The target is an anti-sigma factor antagonist from Desulfovibrio.

Target sequence: MMSTRQIWKAEQQGSAIALSGEIDYTVTTQVRSYLLEQAGQGTGAMSLHLGELEYLDSSGLAVLIELRRVLMQAGRSLTVTAVSAQVRKIFNLTQVGQLFGV

Starting antibody Fv, with VH and VL each numbered sequentially: VH: EVKLVESGGGLGQPGGSLRLSCATSGFDFDRYEMNWARQPPGKALEWLGFIRDRIRRDTTEYSASVKGRFTISRDNSQGILYLQMNTLRAEDSATYYCARYFGGRLDYWGQGTSVTVSS VL: DVLMTQTPLSLPVSLGDQASISCRFSQSLLGPGGDNYLEWYLQKSGQSPKLLIYKGSNRASGVPDRFSGSGSGTDFTLKISRVEAEDLGVYYCFQSFYIPGTFGGGTKLEIK

Folding the sequences together gives this model.
């Protein structure tokens, strides 16, 4: 199996989307476009699994906050079902974990 | 405003060493993956390797043709990228380019520095 | 390593002709966000490579719209709708999805 230069992945896991790897400013435009496209294809609550996301910077966090706001404006919610230790650190530092139920 | 300038090329001997530098300016160097490529006279471009940004702890990857002989490093405080070329071979004769990778592309390239390895 | 073939190796044209260059790969370059990690570069005689197209079809800043990239997955094409003298040189595709990165063998666009 060949290694890739991709630092992040998204996978459909049942009704949730799992994000893994590292999300930082170099990929946030791609991540934003993907998540907003997925939001536009669905109805009801959107669920993210971040347990395998090893890194999230402030630009990536801003994407998650924007996604939540877009969903709420449509009467929908964003649920985060798990977080990694590294993601929990940024959630604790910024005190935004409450927005995602973690 | 982004600028890359390679230097350190010249004549090398088989089995010897050379160190190339790529001086950068106009961007926050430590936030970017940096790549080396080369082009022997009259031949195609060849990717050699890259060094990741500081968040990824400056880790490196190499092509098979240079792995074990060449080492990429970076001085993040001075904004300088390096290529240490050991165990030189005649087939290492080429113009060497540094380039910045961002968002799915090598968006800025230096002008190149020439290396000739005598037989 | 990803196997790739760039064709043709030489492309003689008259000014004003359409030109087409192909790159094919043994493995898909399609990433998780739906982007293809395939780039096109032009190298004019005596110069460094210059970015033309990234992610399969996006033109870099300052690149004329007579250049277009298309394809997905394993097959990619660069087209020049009307070749001008400034377009002459060697074109390279580059895949940046896998490690090691891989340049094509080049296509020399030259006057007949």
């Amino acid at each position: 199996m060949m290694s890739t230069r991709q630092i992040w992945k998204a996978e459909q896991q049942g009704s949730a989307i799992a994000l893994s790897g590292e999300i930082d400013y170099t990929v946030t435009t791609q991540v934003r476009s993907y998540l907003l496209e997925q939001a536009g294809q669905g109805t009801g609550a959107m669920s993210l699994h971040l347990g395998e996301l090893e890194y999230l910077d402030s630009s990536g966090l801003a994407v998650l906050i924007e996604l939540r706001r877009v969903l709420m404006q449509a009467g929908r919610s964003l649920t985060v079902t798990a977080v990694s230790a590294q993601v929990r650190k940024i959630f604790n530092l910024t005190q935004v974990g409450q927005l995602f139920g973690v | 405003e982004v600028k890359l300038v390679e230097s350190g090329g010249g004549l090398g001997q088989p089995g010897g060493s050379l160190r190339l530098s790529c001086a950068t300016s106009g961007f926050d160097f430590d936030r970017y993956e940096m790549n080396w490529a080369r082009q022997p006279p009259g031949k195609a471009l060849e990717w050699l390797g890259f060094i990741r940004d500081r968040i990824r702890r400056d880790t490196t990857e190499y092509s098979a043709s240079v792995k074990g002989r060449f080492t990429i490093s970076r001085d993040n405080s001075q904004g300088i990228l390096y290529l240490q070329m050991n165990t030189l071979r005649a087939e290492d004769s080429a113009t060497y380019y540094c380039a910045r990778y961002f968002g799915g592309r090598l968006d800025y390239w230096g002008q190149g520095t020439s290396v000739t390895v005598s037989s | 390593d990803v196997l790739m073939t760039q064709t043709p190796l030489s492309l003689p044209v008259s000014l004003g002709d359409q030109a087409s260059i192909s790159c094919r790969f043994s493995q898909s370059l399609l990433g998780p966000g739906g982007d293809n990690y395939l780039e096109w570069y032009l190298q004019k005689s005596g110069q460094s490579p210059k970015l033309l197209i990234y992610k399969g079809s996006n033109r870099a800043s300052g690149v004329p719209d007579r250049f277009s990239g298309s394809g997905s997955g394993t097959d990619f094409t660069l087209k020049i709708s009307r070749v001008e003298a400034e377009d002459l040189g060697v074109y390279y595709c580059f895949q940046s999805f896998y490690i090691p990165g891989t340049f094509g063998g080049g296509t020399k666009l030259e006057i007949k």

All structures and outcomes here come from computational predictions of the interface, and none is measured.

The starting design has no reliable pose, so its contacts are unknown. Could VH Y32V/R56L with VL F97L cost it some of its grip on the target? Yes, the predicted grip loosens. The pose remains uncertain and offers no explanation, and the start remains the parent sequence.

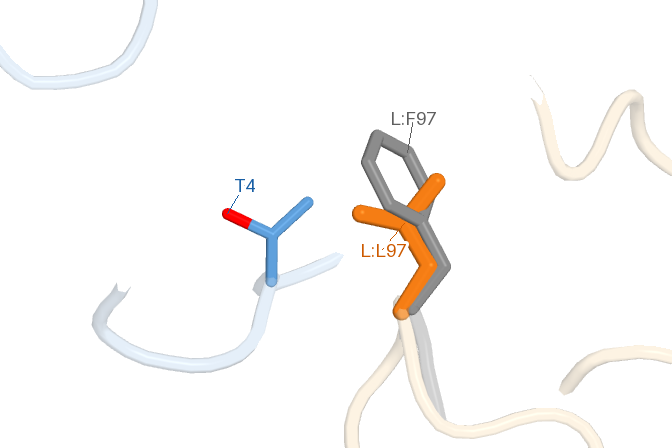
VL F97L near target T4, with the old binder laid onto the new pose, the old side chain gray, the new one orange and target residues blue. In every panel, a dashed line is a polar contact in that particular model; the discussion ignores those that don't recur across predictions.

How is binding affected by VH R31D/R56V/Y101Q, again at positions with unknown contacts? Negatively, the prediction says. This candidate also lacks a dependable pose, so the cause is unclear.

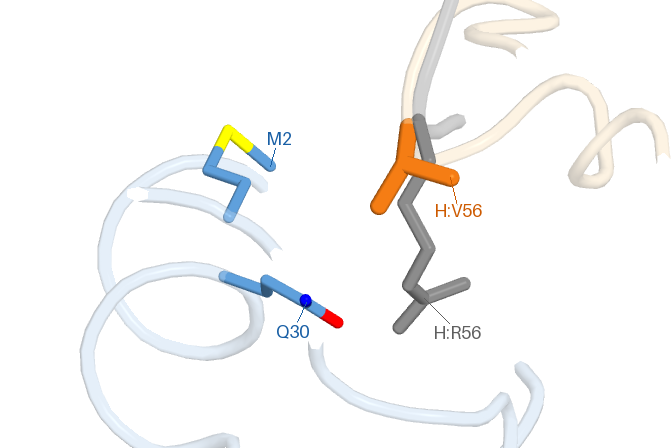
VH R56V near target M2 and Q30, with the old binder laid onto the new pose.

True or false: VL G101S, replacing a CDR-L3 glycine with no known partner, makes a weaker binder? False, it is predicted to be stronger. A credible pose appears, with the serine hydrogen-bonded to target R5. Its small hydroxyl probably helps hold the arginine in place. The mutation joins the parent sequence.

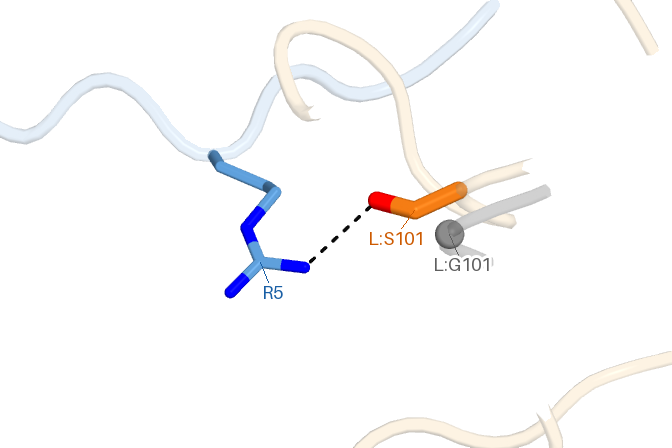
VL G101S beside target R5.

VL D35 grazes target Q30, VL Y37 hydrogen-bonds to target Q6 and Q30, and VL S101 holds target R5. Does VL D35A/Y37H/S101D cost us anything? Yes, predicted binding is lost. The pose becomes uncertain again, plausibly because those hydrogen bonds are disturbed.

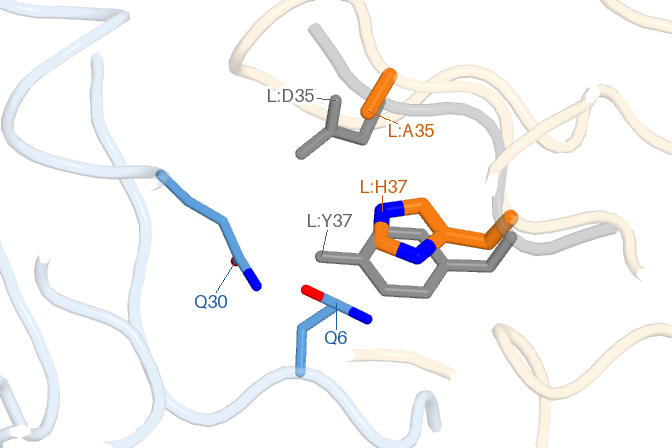
VL D35A/Y37H near target Q6 and Q30, laid onto the parent's pose.

VH E33 forms a salt bridge with target R5, which VH F50 also touches. VH F102 rests on target Y25 and T26, and VL Y37 bonds to target Q6 and Q30. Does VH E33K/F50Y/F102W with VL Y37R leave binding unchanged? No, predicted binding falls sharply. No reliable pose survives. Putting lysine beside an arginine is one likely cause.

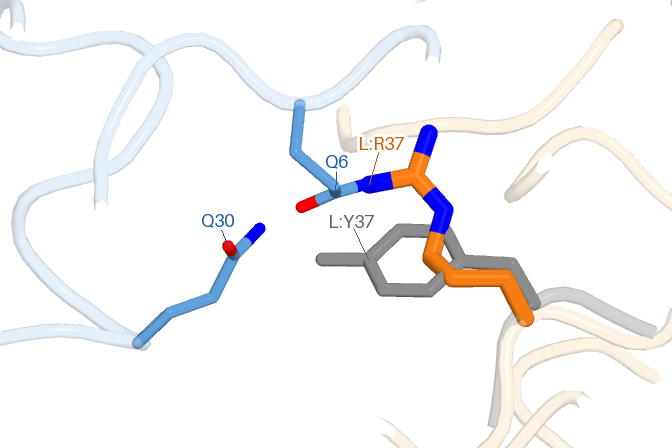
VL Y37R near target Q6 and Q30, laid onto the parent's pose.

VH R56 pairs with target E22 and D24, VL P32 lies against target Q6, W8 and K9, and VL D35 brushes target Q30. Is binding increased, decreased or unchanged by VH R56K with VL P32K/D35N? Greatly increased, in the model, and all three mutations are kept.

The pose shifts. VH K56 lies along target Q6 and W8, bonding to the latter's backbone. VL K32 forms a salt bridge with target D24 and touches target Y55, while VL N35 hydrogen-bonds to target E54. Elsewhere, VH gives up target Y25 and gains contacts with target R5, W8 and K9. A more positive CDR-L1 plausibly suits the acidic patch, though no single mutation can take the credit.

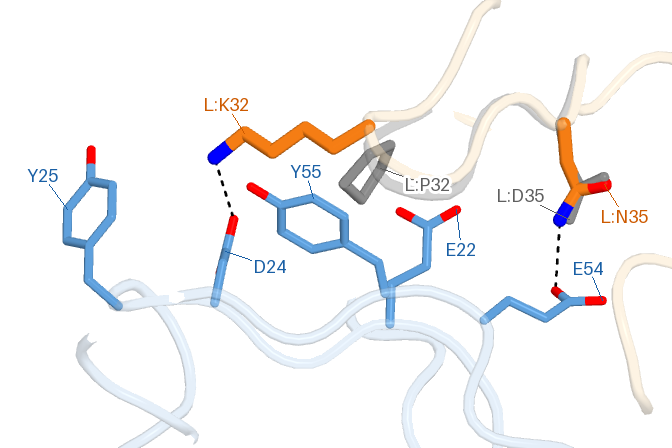
VL P32K/D35N near target E22, D24, E54 and Y55, with the old binder laid onto the new pose.

VH Y32 now touches target K9, while VH E33 and F50 still hold target R5. Could VH Y32F/E33R/F50Y cost the binder some grip? Yes, the predicted grip loosens greatly. The pose becomes unreliable, as with lysine at VH 33, suggesting that target R5 repels a positive charge there. Both candidates also carry VH F50Y, however.

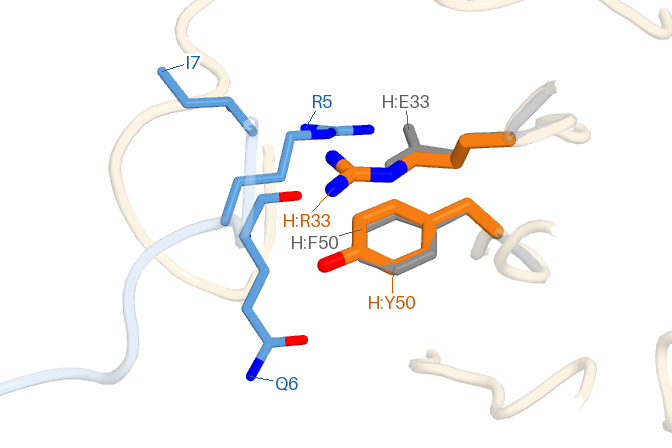
VH E33R/F50Y near target R5, Q6 and I7, laid onto the parent's pose.

VH F50 and Y101 press against target R5, VL Y37 touches target I7 and bonds to target E22, and VL Y98 covers target M2 and T4. How is binding affected by VH F50Y/Y101F with VL Y37E/Y98F? Negatively, in the model. The aromatic swaps keep their contacts, but VL E37 loses the tyrosine's partners and sits near target E54, making repulsion a likely contributor.

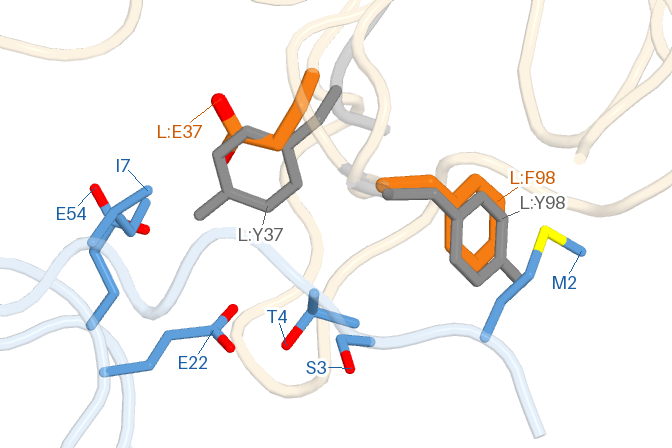
VL Y37E/Y98F near target M2, T4, I7, E22 and E54.

VL F97 touches target T4 and shares a backbone hydrogen bond with target R5. True or false: VL F97L alone weakens binding? False, predicted binding strengthens, and the mutation is kept. Leucine preserves both contacts, and VH E33 gains packing against target R5, perhaps because the smaller residue lets the interface settle. The same mutation was in the first losing group, so a group's result need not apply to each member.

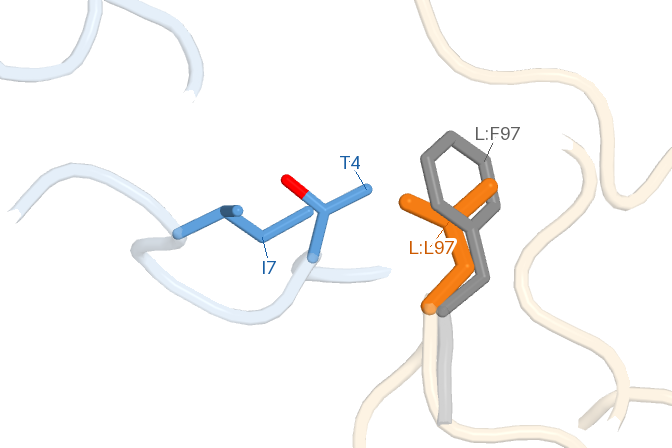
VL F97L near target T4 and I7.

Does VL Y98F, which removes the hydroxyl from the ring covering target M2 and T4, cost us anything? No, predicted binding holds. Both contacts persist, so the ring seems to be what matters. The parent sequence stays as it is.

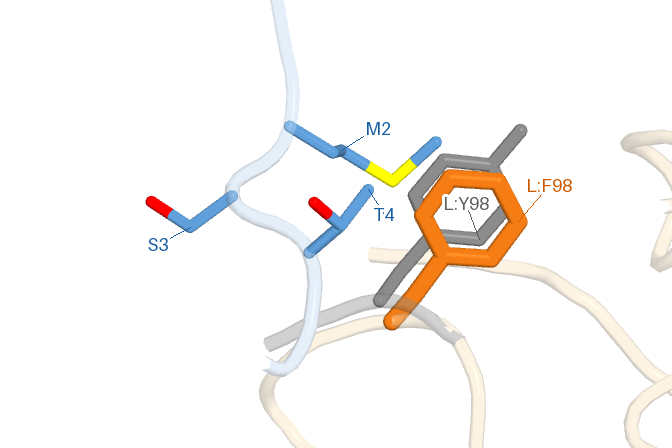
VL Y98F near target M2, S3 and T4.

VH R52 bonds to target Q6, VL Q27 touches target M2, VL G31 grazes target E22, and VL I99 runs along target S3 to R5. Does VH R52P with VL Q27V/G31P/I99L leave binding unchanged? No, computed binding drops steeply. Of the four positions, only VL 99 keeps its contacts, and backbone bonds to target K9 and E22 vanish elsewhere. The two prolines may distort their loops.

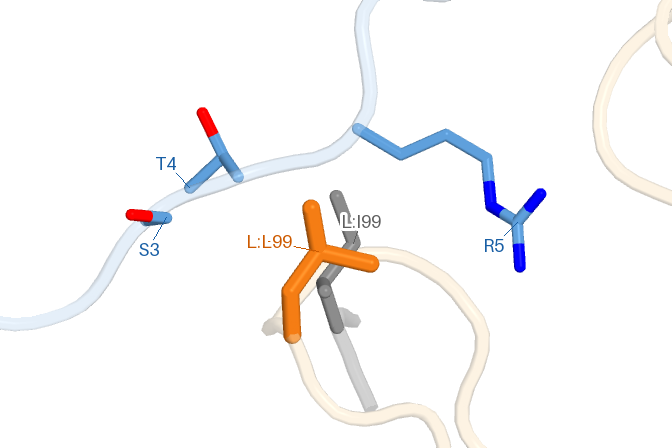
VL I99L along target S3, T4 and R5.

VH R57 forms a salt bridge with target E37. Would you classify binding after VH R57G as increased, decreased or unchanged? Essentially unchanged in the prediction, and the mutation is not kept. Glycine makes no lasting contact, so the bridge apparently adds little.

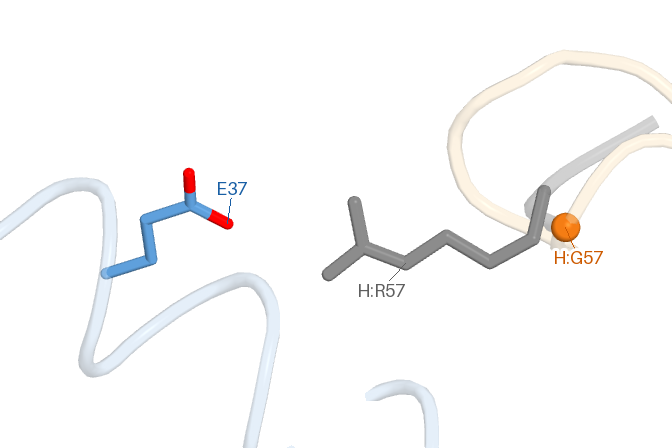
VH R57G near target E37.

Could VH R54K, at a CDR-H2 position with no stable target contact, loosen the grip? No, the predicted grip stays about as before. Lysine finds no partner either, which likely explains the result, although VL K32 loses its packing against target D24. The parent keeps its arginine.

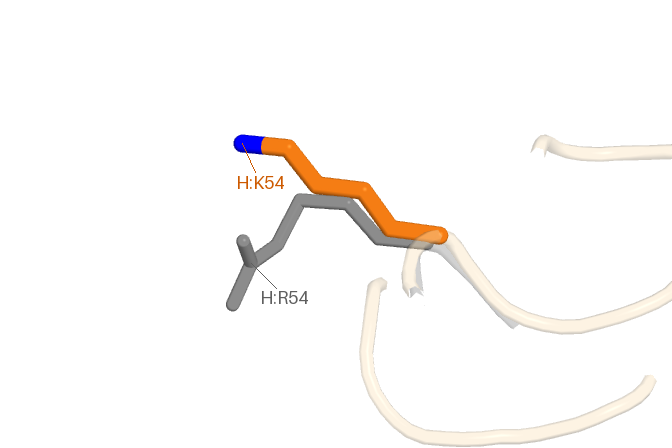
VH R54K, with no target residue close enough to draw.

VL L30 has no stable contact, VL G31 grazes target E22, the VL G33 backbone bonds to that glutamate, and VL Y98 covers target M2 and T4. How is binding affected by VL L30M/G31S/G33A/Y98F? Positively, in the model, and all four mutations carry forward.

VL S31 and N35 gain hydrogen bonds to target E22, as backbone bonds to it are lost, and VL A33 nestles against target E22, E54 and Y55. VL M30 finds no partner and VL F98 keeps the same ones. The small side chains replacing glycine probably improve the fit, though neither is tested alone.

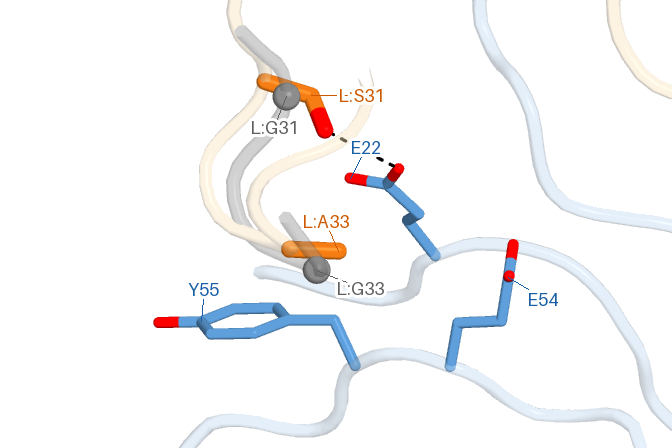
VL G31S/G33A near target E22, E54 and Y55.

The VH R31 backbone and VH F102 contact target K9, VL K55 pairs with target E54, and VL I99 lines target S3 to R5. True or false: VH R31W/F102D with VL K55G/I99Y makes a weaker binder? True, it is predicted to be far weaker. VH W31 reaches target A10 and E11, VH D102 pairs with target K9, and VL Y99 keeps its contacts. However, the bridge to target E54 and the backbone bond to target K9 disappear, along with some packing on target T4 to Q6. These losses probably outweigh the gains.

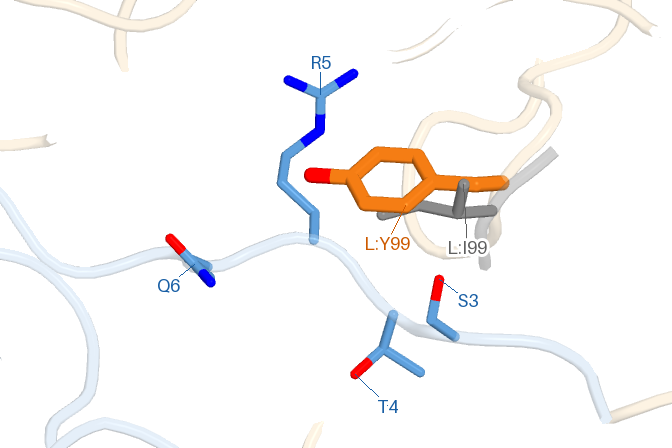
VL I99Y along target S3 to Q6.

Does VH Y101F, altering a CDR-H3 ring that lies against target R5, cost us anything? No, modelled binding holds. The ring keeps its contact and VL Y37 gains packing on target E22. The hydroxyl appears dispensable, but the mutation is not adopted.

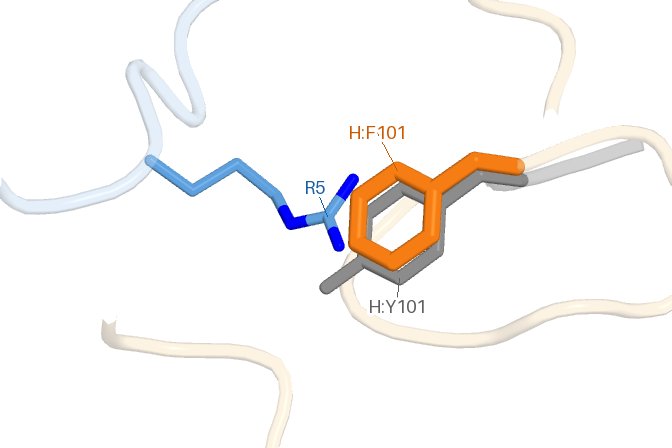
VH Y101F beside target R5.

VL Y37 touches target I7 and hydrogen-bonds to target E22. Does VL Y37D leave binding unchanged? No, predicted binding falls sharply. Aspartate keeps neither contact, and VL N35 also loses its bond to target E22. A short, negative side chain seems unable either to reach the isoleucine or to suit the acidic surroundings.

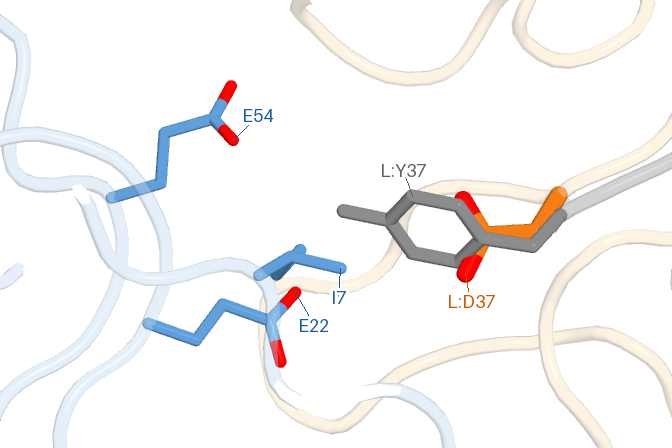
VL Y37D near target I7, E22 and E54.

VH R31, Y32 and F102 contact target K9, while VL K32 engages target D24 and Y55. Is binding increased, decreased or unchanged by VH R31E/Y32E/F102Y with VL K32H? About unchanged in the model, so the parent stands. VH E32 gains a salt bridge to target K9, but both new glutamates approach target E11, VH Y102 makes only glancing contact, and VL H32 lacks the bridge to target D24. Gains and losses may cancel.

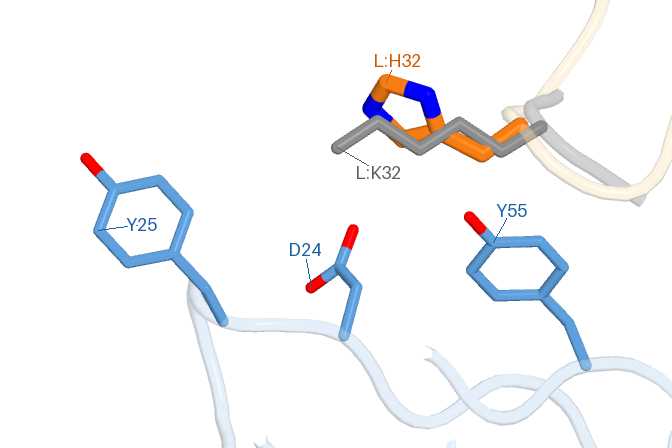
VL K32H near target D24, Y25 and Y55.

The best design carries VH R56K and VL L30M/G31S/P32K/G33A/D35N/F97L/Y98F/G101S, and is predicted to bind far better than the start.

Final sequence: VH: EVKLVESGGGLGQPGGSLRLSCATSGFDFDRYEMNWARQPPGKALEWLGFIRDRIKRDTTEYSASVKGRFTISRDNSQGILYLQMNTLRAEDSATYYCARYFGGRLDYWGQGTSVTVSS VL: DVLMTQTPLSLPVSLGDQASISCRFSQSLMSKAGNNYLEWYLQKSGQSPKLLIYKGSNRASGVPDRFSGSGSGTDFTLKISRVEAEDLGVYYCFQSLFIPSTFGGGTKLEIK

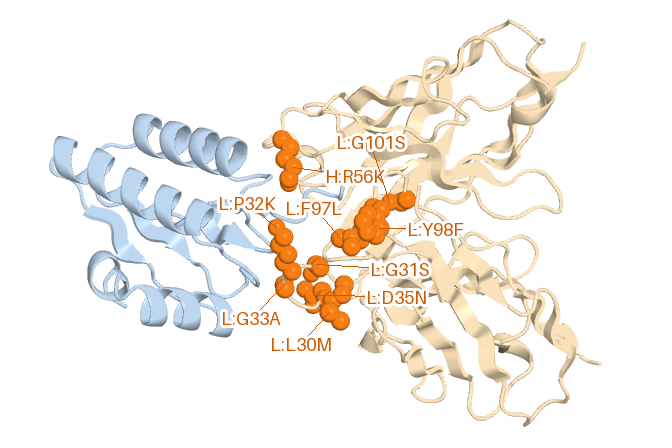
The final complex, with the target pale blue, the binder pale orange and side chains that differ from the start as orange spheres.

The predictions favor a binder that surrounds target R5 with an acid at VH 33, aromatic rings at VH 50 and 101, and small hydrogen-bonding side chains at VH 35 and VL 101. CDR-L3 pairs with the backbone of target S3 and R5, supported by leucine at VL 97, a ring at VL 98 and isoleucine at VL 99. VH R52, I55 and K56 cover target Q6 and W8.

At the acidic patch of target E22, D24 and E54, they favor neutral hydrogen-bond donors at VL 31 and 35, alanine at VL 33 and especially tyrosine at VL 37, with lysines at VL 32 and 55 supplying salt bridges. They argue most directly against an acid at VL 37. On the weaker evidence of grouped mutations, they also discourage a positive charge at VH 33 and prolines at VH 52 and VL 31.